# A minibinder against MraZ

The target is the transcriptional regulator MraZ.

Target sequence: MFRGINAITIDTKGRLAIPTRYRSALGAEDKIPLVVTIDTEETCLLLYTAAQWQIIEDNLQKLPSFNAAARRIQRLLIGHATDVEVDANGRVLLPTVLRNYAKLEKDVVMIGQGNKFEVWNKELWESKREQWLAEEASMTDGLPEEMKTFSL

Starting binder: SEDDFILARLFLALVFATKEEVREFRDFLKKAVKSEKPEKELAKYFLAQAKKHGYSLKQAREFARVLARIMKEDRREFRQFFEFIEKLLQ

Folding the sequences together gives this model.
Amino acid sequence: MFRGINAITIDTKGRLAIPTRYRSALGAEDKIPLVVTIDTEETCLLLYTAAQWQIIEDNLQKLPSFNAAARRIQRLLIGHATDVEVDANGRVLLPTVLRNYAKLEKDVVMIGQGNKFEVWNKELWESKREQWLAEEASMTDGLPEEMKTFSL
Amino acid sequence: SEDDFILARLFLALVFATKEEVREFRDFLKKAVKSEKPEKELAKYFLAQAKKHGYSLKQAREFARVLARIMKEDRREFRQFFEFIEKLLQ
């Protein structure tokens, strides 16, 4: 179970260091297989273990063909999915195409979100976080009285 | 359409859910279909799920509205949705 916000840097070749506190949960092997893909809703990357991604990919294959929007999103997720490895130094190389999609620069934020990590441009993350906090406050103002207790 | 896009997001949320979460949702749907006010039951469920999984209250309302619509007005689409849930549990 991954959680927490980590400010980190990407080197000139596109490698980032996985925070050491996550290494036991990822395994003890010299090369730890991960999968990176895009998020279709936010401008960030999703990073999963290969085992967890296999479960998600199997489920994606079960999507019904009648909903074209679901199939388009499925194709984007699988099409950008790229096998990567955490090397012996605890670094992973993010593909250039994916770094460009997420607008990653030197400063990034890695976020543990249960069974995955998200990797964001640091400035974009801070902007988005502020936007989400403002939207949460605005939405509670328009809620029925019962719903307002959830916001506290 | 906007509803097709909202339904696609609901499909994808289920793809990323655990089997236990999918089973809970399937069991809830069986009860909601038989209830006197399915729209109200769906709204309660998705708002609770938004808190648990961190998606917005707007998205929760959209999921509830679209699912209520197909449940009442598009029996074939609702059956296909339910069959997808069953496939995830196999």
């Amino acid at each position: 179970m991954f959680r927490g916000i980590n400010a980190i840097t990407i080197d000139t070749k596109g490698r980032l260091a996985i925070p050491t506190r996550y290494r036991s949960a990822l395994g003890a092997e010299d090369k730890i297989p991960l999968v990176v893909t895009i998020d279709t809703e936010e401008t960030c990357l999703l990073l999963y273990t290969a085992a967890q991604w296999q479960i998600i990919e199997d489920n994606l294959q079960k999507l019904p063909s009648f909903n074209a929007a679901a199939r388009r999103i499925q194709r984007l997720l699988i099409g950008h999915a790229t096998d990567v490895e955490v090397d012996a130094n605890g670094r992973v190389l993010l593909p250039t195409v994916l770094r460009n999609y997420a607008k990653l620069e030197k400063d990034v934020v890695m976020i543990g979100q249960g069974n995955k990590f998200e990797v964001w441009n640091k400035e974009l993350w801070e902007s988005k976080r502020e936007q989400w906090l403002a939207e949460e406050a605005s939405m509670t103002d328009g809620l029925p009285e019962e719903m307002k207790t959830f916001s506290l | 359409s906007e509803d097709d896009f909202i339904l696609a997001r609901l499909f994808l949320a289920l793809v990323f859910a655990t089997k236990e979460e999918v089973r809970e949702f399937r069991d809830f749907l069986k009860k909601a279909v038989k209830s006197e006010k399915p729209e109200k039951e769906l709204a309660k469920y998705f708002l609770a799920q938004a808190k648990k999984h961190g998606y917005s209250l707007k998205q929760a309302r959209e999921f509830a509205r679209v699912l209520a619509r197909i449940m009442k007005e598009d029996r074939r689409e609702f059956r296909q949705f339910f069959e997808f849930i069953e496939k995830l549990l196999q």

All structures and binding changes here are computational predictions, not experimental observations.

## The end of helix 1 and the other helices

Variant 1 changes F to W at binder position 16, in helix 1, where F16 rests against target Y48, I56 and L77. Once this edit is made, the binder is predicted to grip more loosely than the starting design. W16 meets the same residues, but the binder shifts, suggesting that the larger ring fits awkwardly.

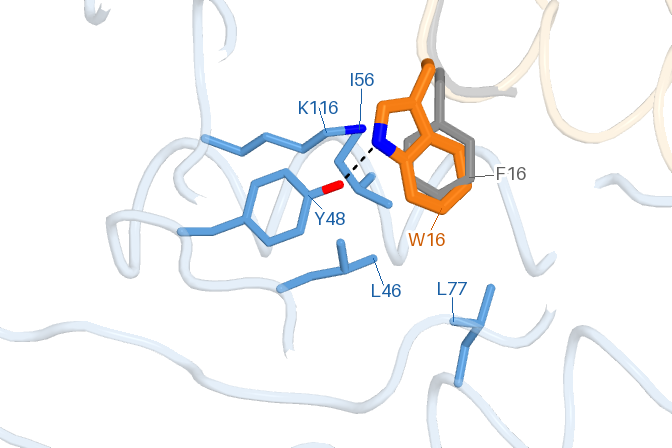
F to W at position 16, with the old side chain gray, the new one orange, and target L46, Y48, I56, L77 and K116 blue. Each close-up shows one of several predicted models, with close polar atoms joined by dashes; the text counts only contacts that most of the models share.

Variant 2 combines A to Y at loop position 17 with Q to N at position 59 and R to W at position 61, both in helix 4. Binder A17 has no lasting contact, Q59 grazes target E41, and R61 grazes target M139 and L143. Predicted affinity after these edits: greatly reduced. The binder can no longer be placed reliably, so no contacts reveal which edit is responsible.

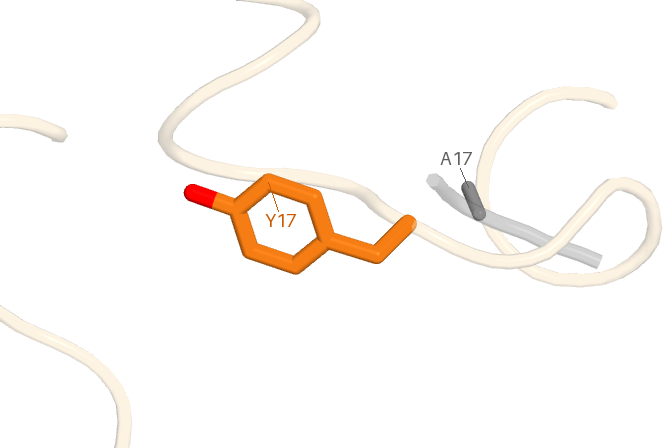
A to Y at position 17, overlaid on the earlier design's pose, with no target residue near enough to draw.

Variant 3 changes V to L at position 15, L to W at position 47 (helix 3) and Q to L at position 80 (helix 5). V15 nestles against target N59, L60 and L63, its backbone hydrogen-bonded to N59. L47 touches target M147, and Q80 target F66. The model suggests that these edits severely hinder recognition. The bound arrangement is uncertain. Crowding by larger side chains is plausible, but cannot be traced to one position.

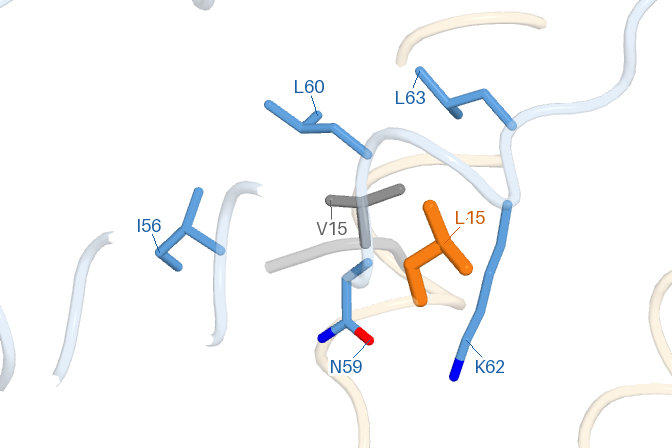
V to L at position 15, with target I56, N59, L60, K62 and L63.

Variant 4 changes V to S at position 15, against the same target patch, and K to R at position 87, in helix 5, where K87 has a backbone hydrogen bond with target K62. In the prediction, the pair renders the binder less sticky. R87 bonds to the backbone of K62, but S15 only skims the patch. The binder shifts, and helix 1 trades contacts, with L12 leaving target I73 for L63. Small, polar serine probably supplies too little hydrophobic surface, though its effect is not isolated. The start remains the best design so far.

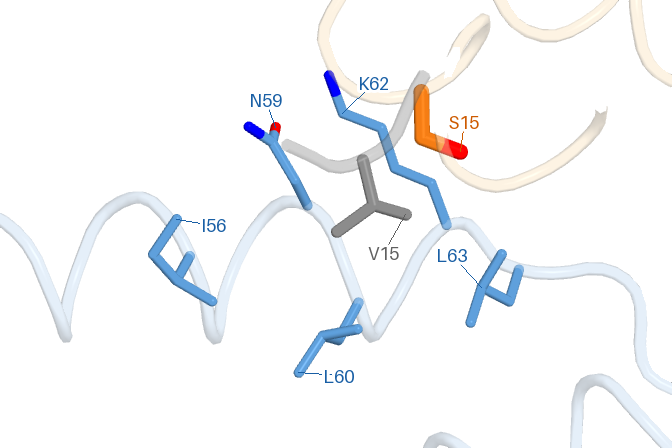
V to S at position 15, with target I56, N59, L60, K62 and L63.

## Helix 1 along target residues 63 to 73

Variant 5 changes F to E at position 5 and A to G at position 8. F5 brushes target A69 and I73, while A8 sits against target A69 and A70. This variant's predicted binding outperforms the best design so far, and both edits carry forward. E5 forms a salt bridge with target R72, whereas G8 makes only faint contact. Replacing an underused ring with a complementary charge is the likely benefit.

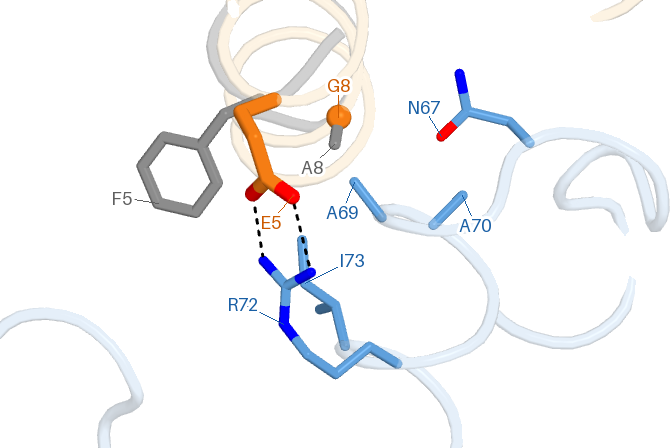
F to E at position 5 and A to G at position 8, with target N67, A69, A70, R72 and I73.

Variant 6 changes G to A at position 8, where glycine lightly touches target N67, A69 and A70. With this edit, the binder is expected to grip about as tightly as before. The restored methyl group settles against A69 and A70 and the binder shifts, without a clear benefit. This points to E5 as the source of the previous gain. G8 stays.

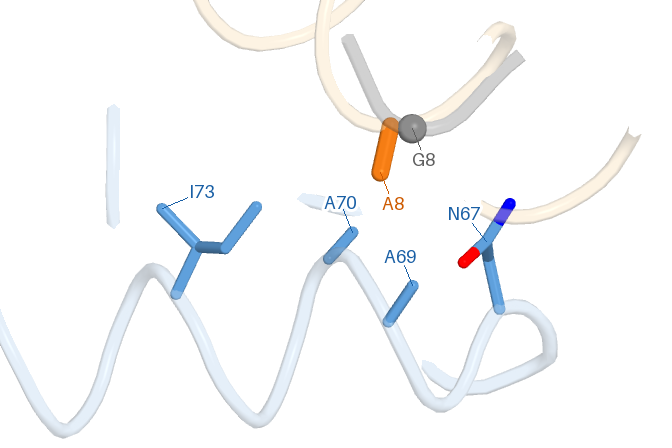
G to A at position 8, with target N67, A69, A70 and I73.

Variant 7 changes F to M at position 11, where the ring lies against target L63, P64 and N67. Computed affinity after the edit: improved. The binder repositions, and M11 meets target P64, F66 and N67. A flexible hydrophobic chain may follow this target loop better than a rigid ring. M11 is kept.

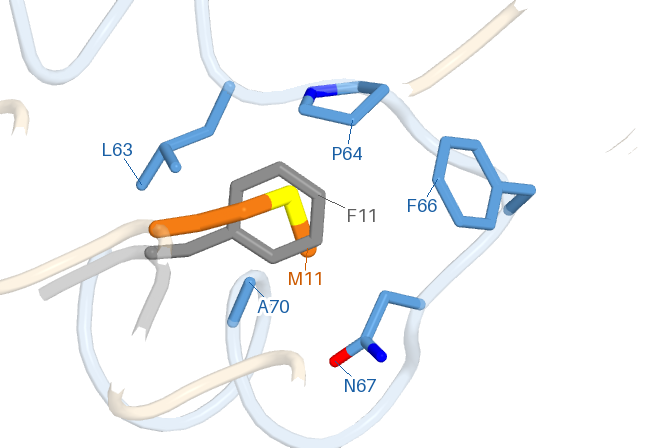
F to M at position 11, with target L63, P64, F66, N67 and A70.

## Helix 5 and the start of helix 1

Variant 8 changes F to Y at position 81 and F to I at position 84, both in helix 5. F81 grazes target F66, and F84 covers target K62, L63 and P64. The model suggests that the pair hinders recognition. Y81 leans on F66 and hydrogen-bonds to target N67, but I84 reaches only P64. The binder shifts, losing contacts that include V15's bond to target N59. Reduced coverage at position 84 may outweigh what tyrosine adds.

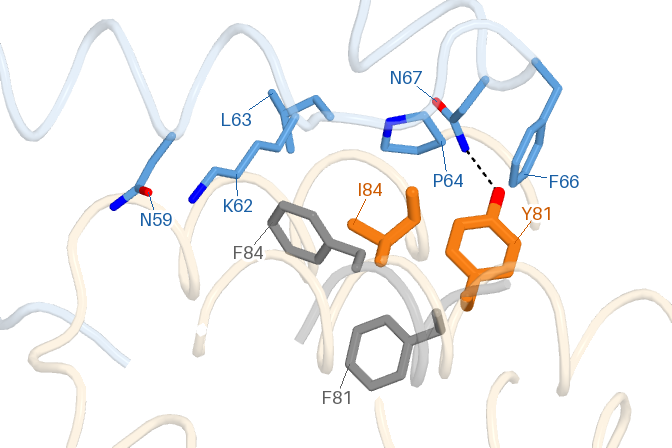
F to Y at position 81 and F to I at position 84, with target K62, L63, P64, F66 and N67.

Variant 9 changes E to V at position 5 and F to L at position 84. E5 pairs with target R72, and F84 spans target K62 to P64. In the model, these edits render the binder far less sticky. L84 retains the ring's partners, while V5 loses the salt bridge and merely brushes target A69. The missing charge is a likely cause, though the smaller leucine may contribute.

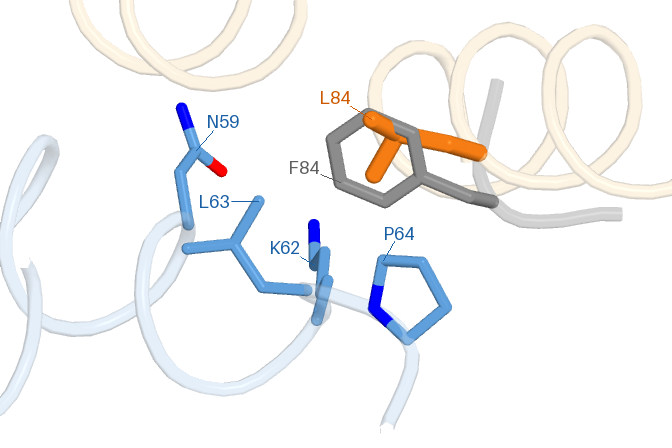
F to L at position 84, with target N59, K62, L63 and P64.

Variant 10 changes E to L at position 5, again replacing the partner of target R72, and L to S at position 7, where L7 skims target F66 and N67. Its predicted binding underperforms the best design so far. S7 gains a hydrogen bond to N67, but L5 hardly reaches target A69 and I73. New contacts, including binder K51 with target L152, apparently fail to make up for the salt bridge.

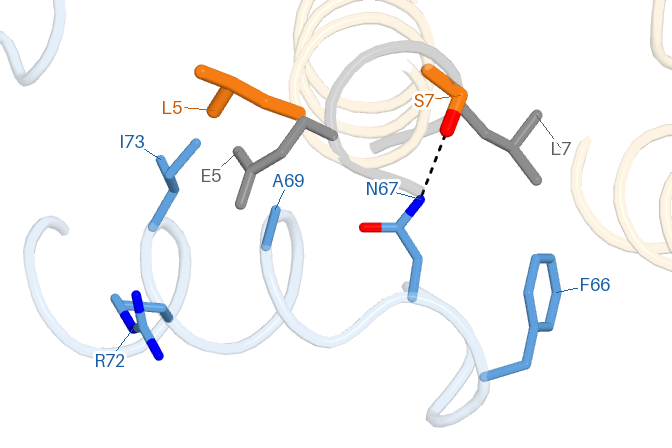
E to L at position 5 and L to S at position 7, with target F66, N67, A69, R72 and I73.

Variant 11 changes Q to E at position 80, which lies against target F66. Once the edit is made, the predicted grip is about the same. E80 keeps that contact, suggesting that the shared shape matters more here than charge. Q80 stays.

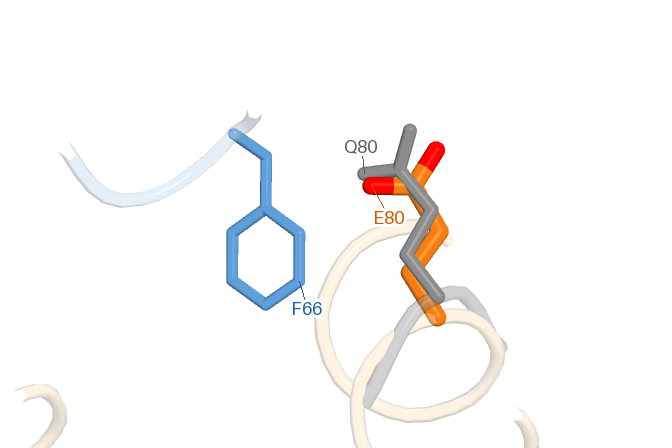
Q to E at position 80, with target F66.

## Both ends of helix 1, with helices 3 and 4

Variant 12 changes F to L at position 16, where the ring contacts target Y48, I56 and L77. Modelled affinity after the edit: reduced. L16 retains only I56, and V15 loses its backbone bond to target N59. Leucine seems to give up packing without offering another interaction in return.

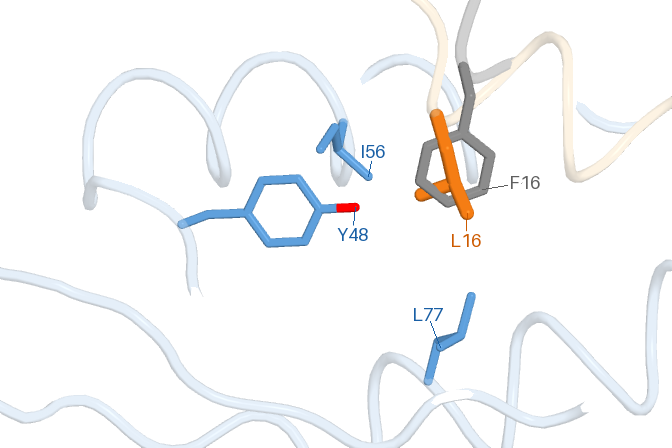
F to L at position 16, with target Y48, I56 and L77.

Variant 13 changes G to Y at position 8 and V to K at position 15. G8 lies close to target N67, A69 and A70, and V15 fits against target N59, L60 and L63. The model suggests that the pair strongly hinders recognition. No dependable bound structure emerges. Tyrosine may lack room, and lysine would bring charge to a largely hydrophobic patch, but either could be responsible.

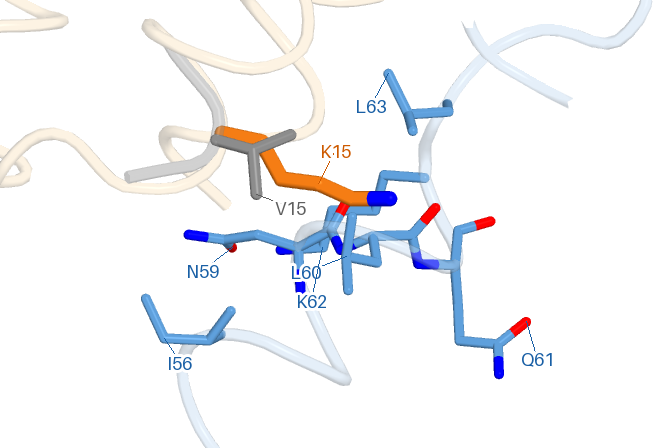
V to K at position 15, overlaid on the earlier design's pose, with target I56, N59, L60, Q61, K62 and L63.

Variant 14 changes F to N at position 16 and Q to R at position 59. F16 rests on target Y48, I56 and L77, while binder Q59 has no stable contact. In the prediction, these edits render the binder stickier, and both carry forward. N16 hydrogen-bonds to Y48, R59 forms a salt bridge with target E41, and binder R9 gains hydrogen bonds and packing with target T40. These interactions appear to more than repay the loss of the ring, although neither edit is tested alone.

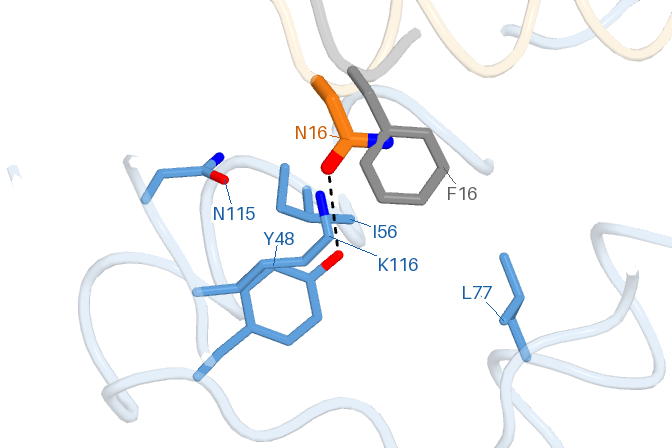
F to N at position 16, with target Y48, I56, L77, N115 and K116.

Variant 15 changes D to E at position 4, G to A at position 8 and Q to N at position 49. D4 and G8 both graze target N67 and A69, with G8 also near target I73. Q49, in helix 3, has no lasting contact. Predicted binding outperforms the best design so far, and all three edits are kept. E4 lies against target N67 and A68, with backbone-mediated hydrogen bonds to both. A8 meets target A69 and A70, binder N49 stays unengaged, and N16 gains a backbone bond with target N115. Glutamate's longer reach may help, since alanine alone is neutral in variant 6, but the edits are not separated here.

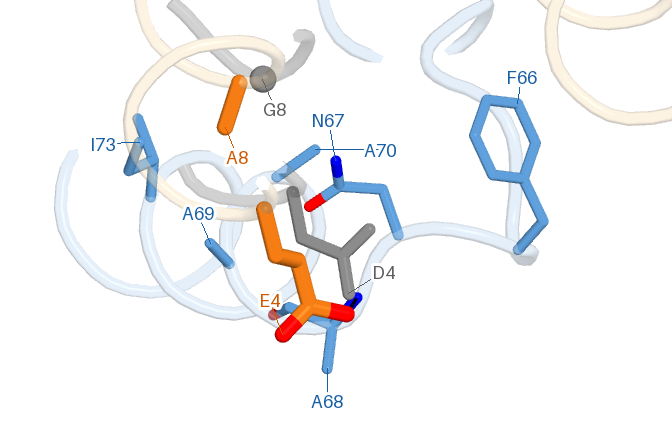
D to E at position 4 and G to A at position 8, with target N67, A68, A69, A70 and I73.

## The whole interface

Variant 15 is the best design overall, with predicted binding far better than the start.

Final sequence: SEDEEILARLMLALVNATKEEVREFRDFLKKAVKSEKPEKELAKYFLANAKKHGYSLKRAREFARVLARIMKEDRREFRQFFEFIEKLLQ

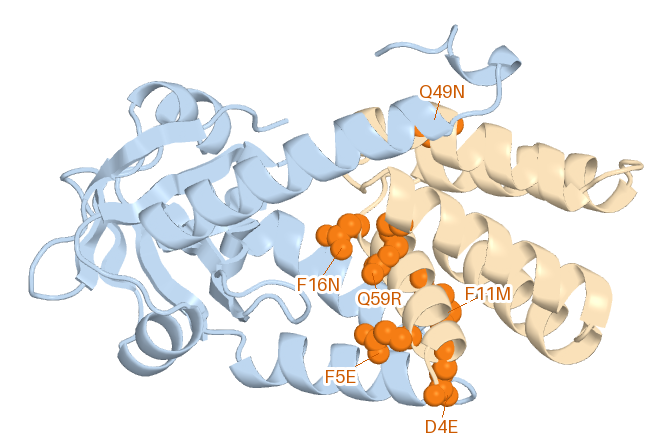
The final complex, with the target pale blue, the binder pale orange, and side chains that differ from the start as orange spheres.

The predictions favor a binder whose helix 1 carries much of the interface. Its middle is hydrophobic, with flexible M11 on the target loop around P64, L12 against target I73 and L77, and compact V15 against target L60 and L63. Position 8 suits alanine or glycine. Helix 5 adds aromatic F84 across target K62 to P64 and glutamine or glutamate at position 80, while binder L47 and L57 meet target M147 and M139, respectively.

Around this packing, the model favors polar side chains with specific partners, most clearly acidic E5 opposite target R72. Within combined edits, it also favors E4 near target N67 and A68, and hydrogen-bonding N16 at target Y48 together with basic R59 at target E41.

The predictions argue against tryptophan or leucine at position 16 and hydrophobic residues at position 5. Less certainly, because the evidence comes from combined edits, they disfavor replacing V15 with leucine, serine or lysine, shrinking F84, or placing large aromatics at positions 8, 17, 47 and 61.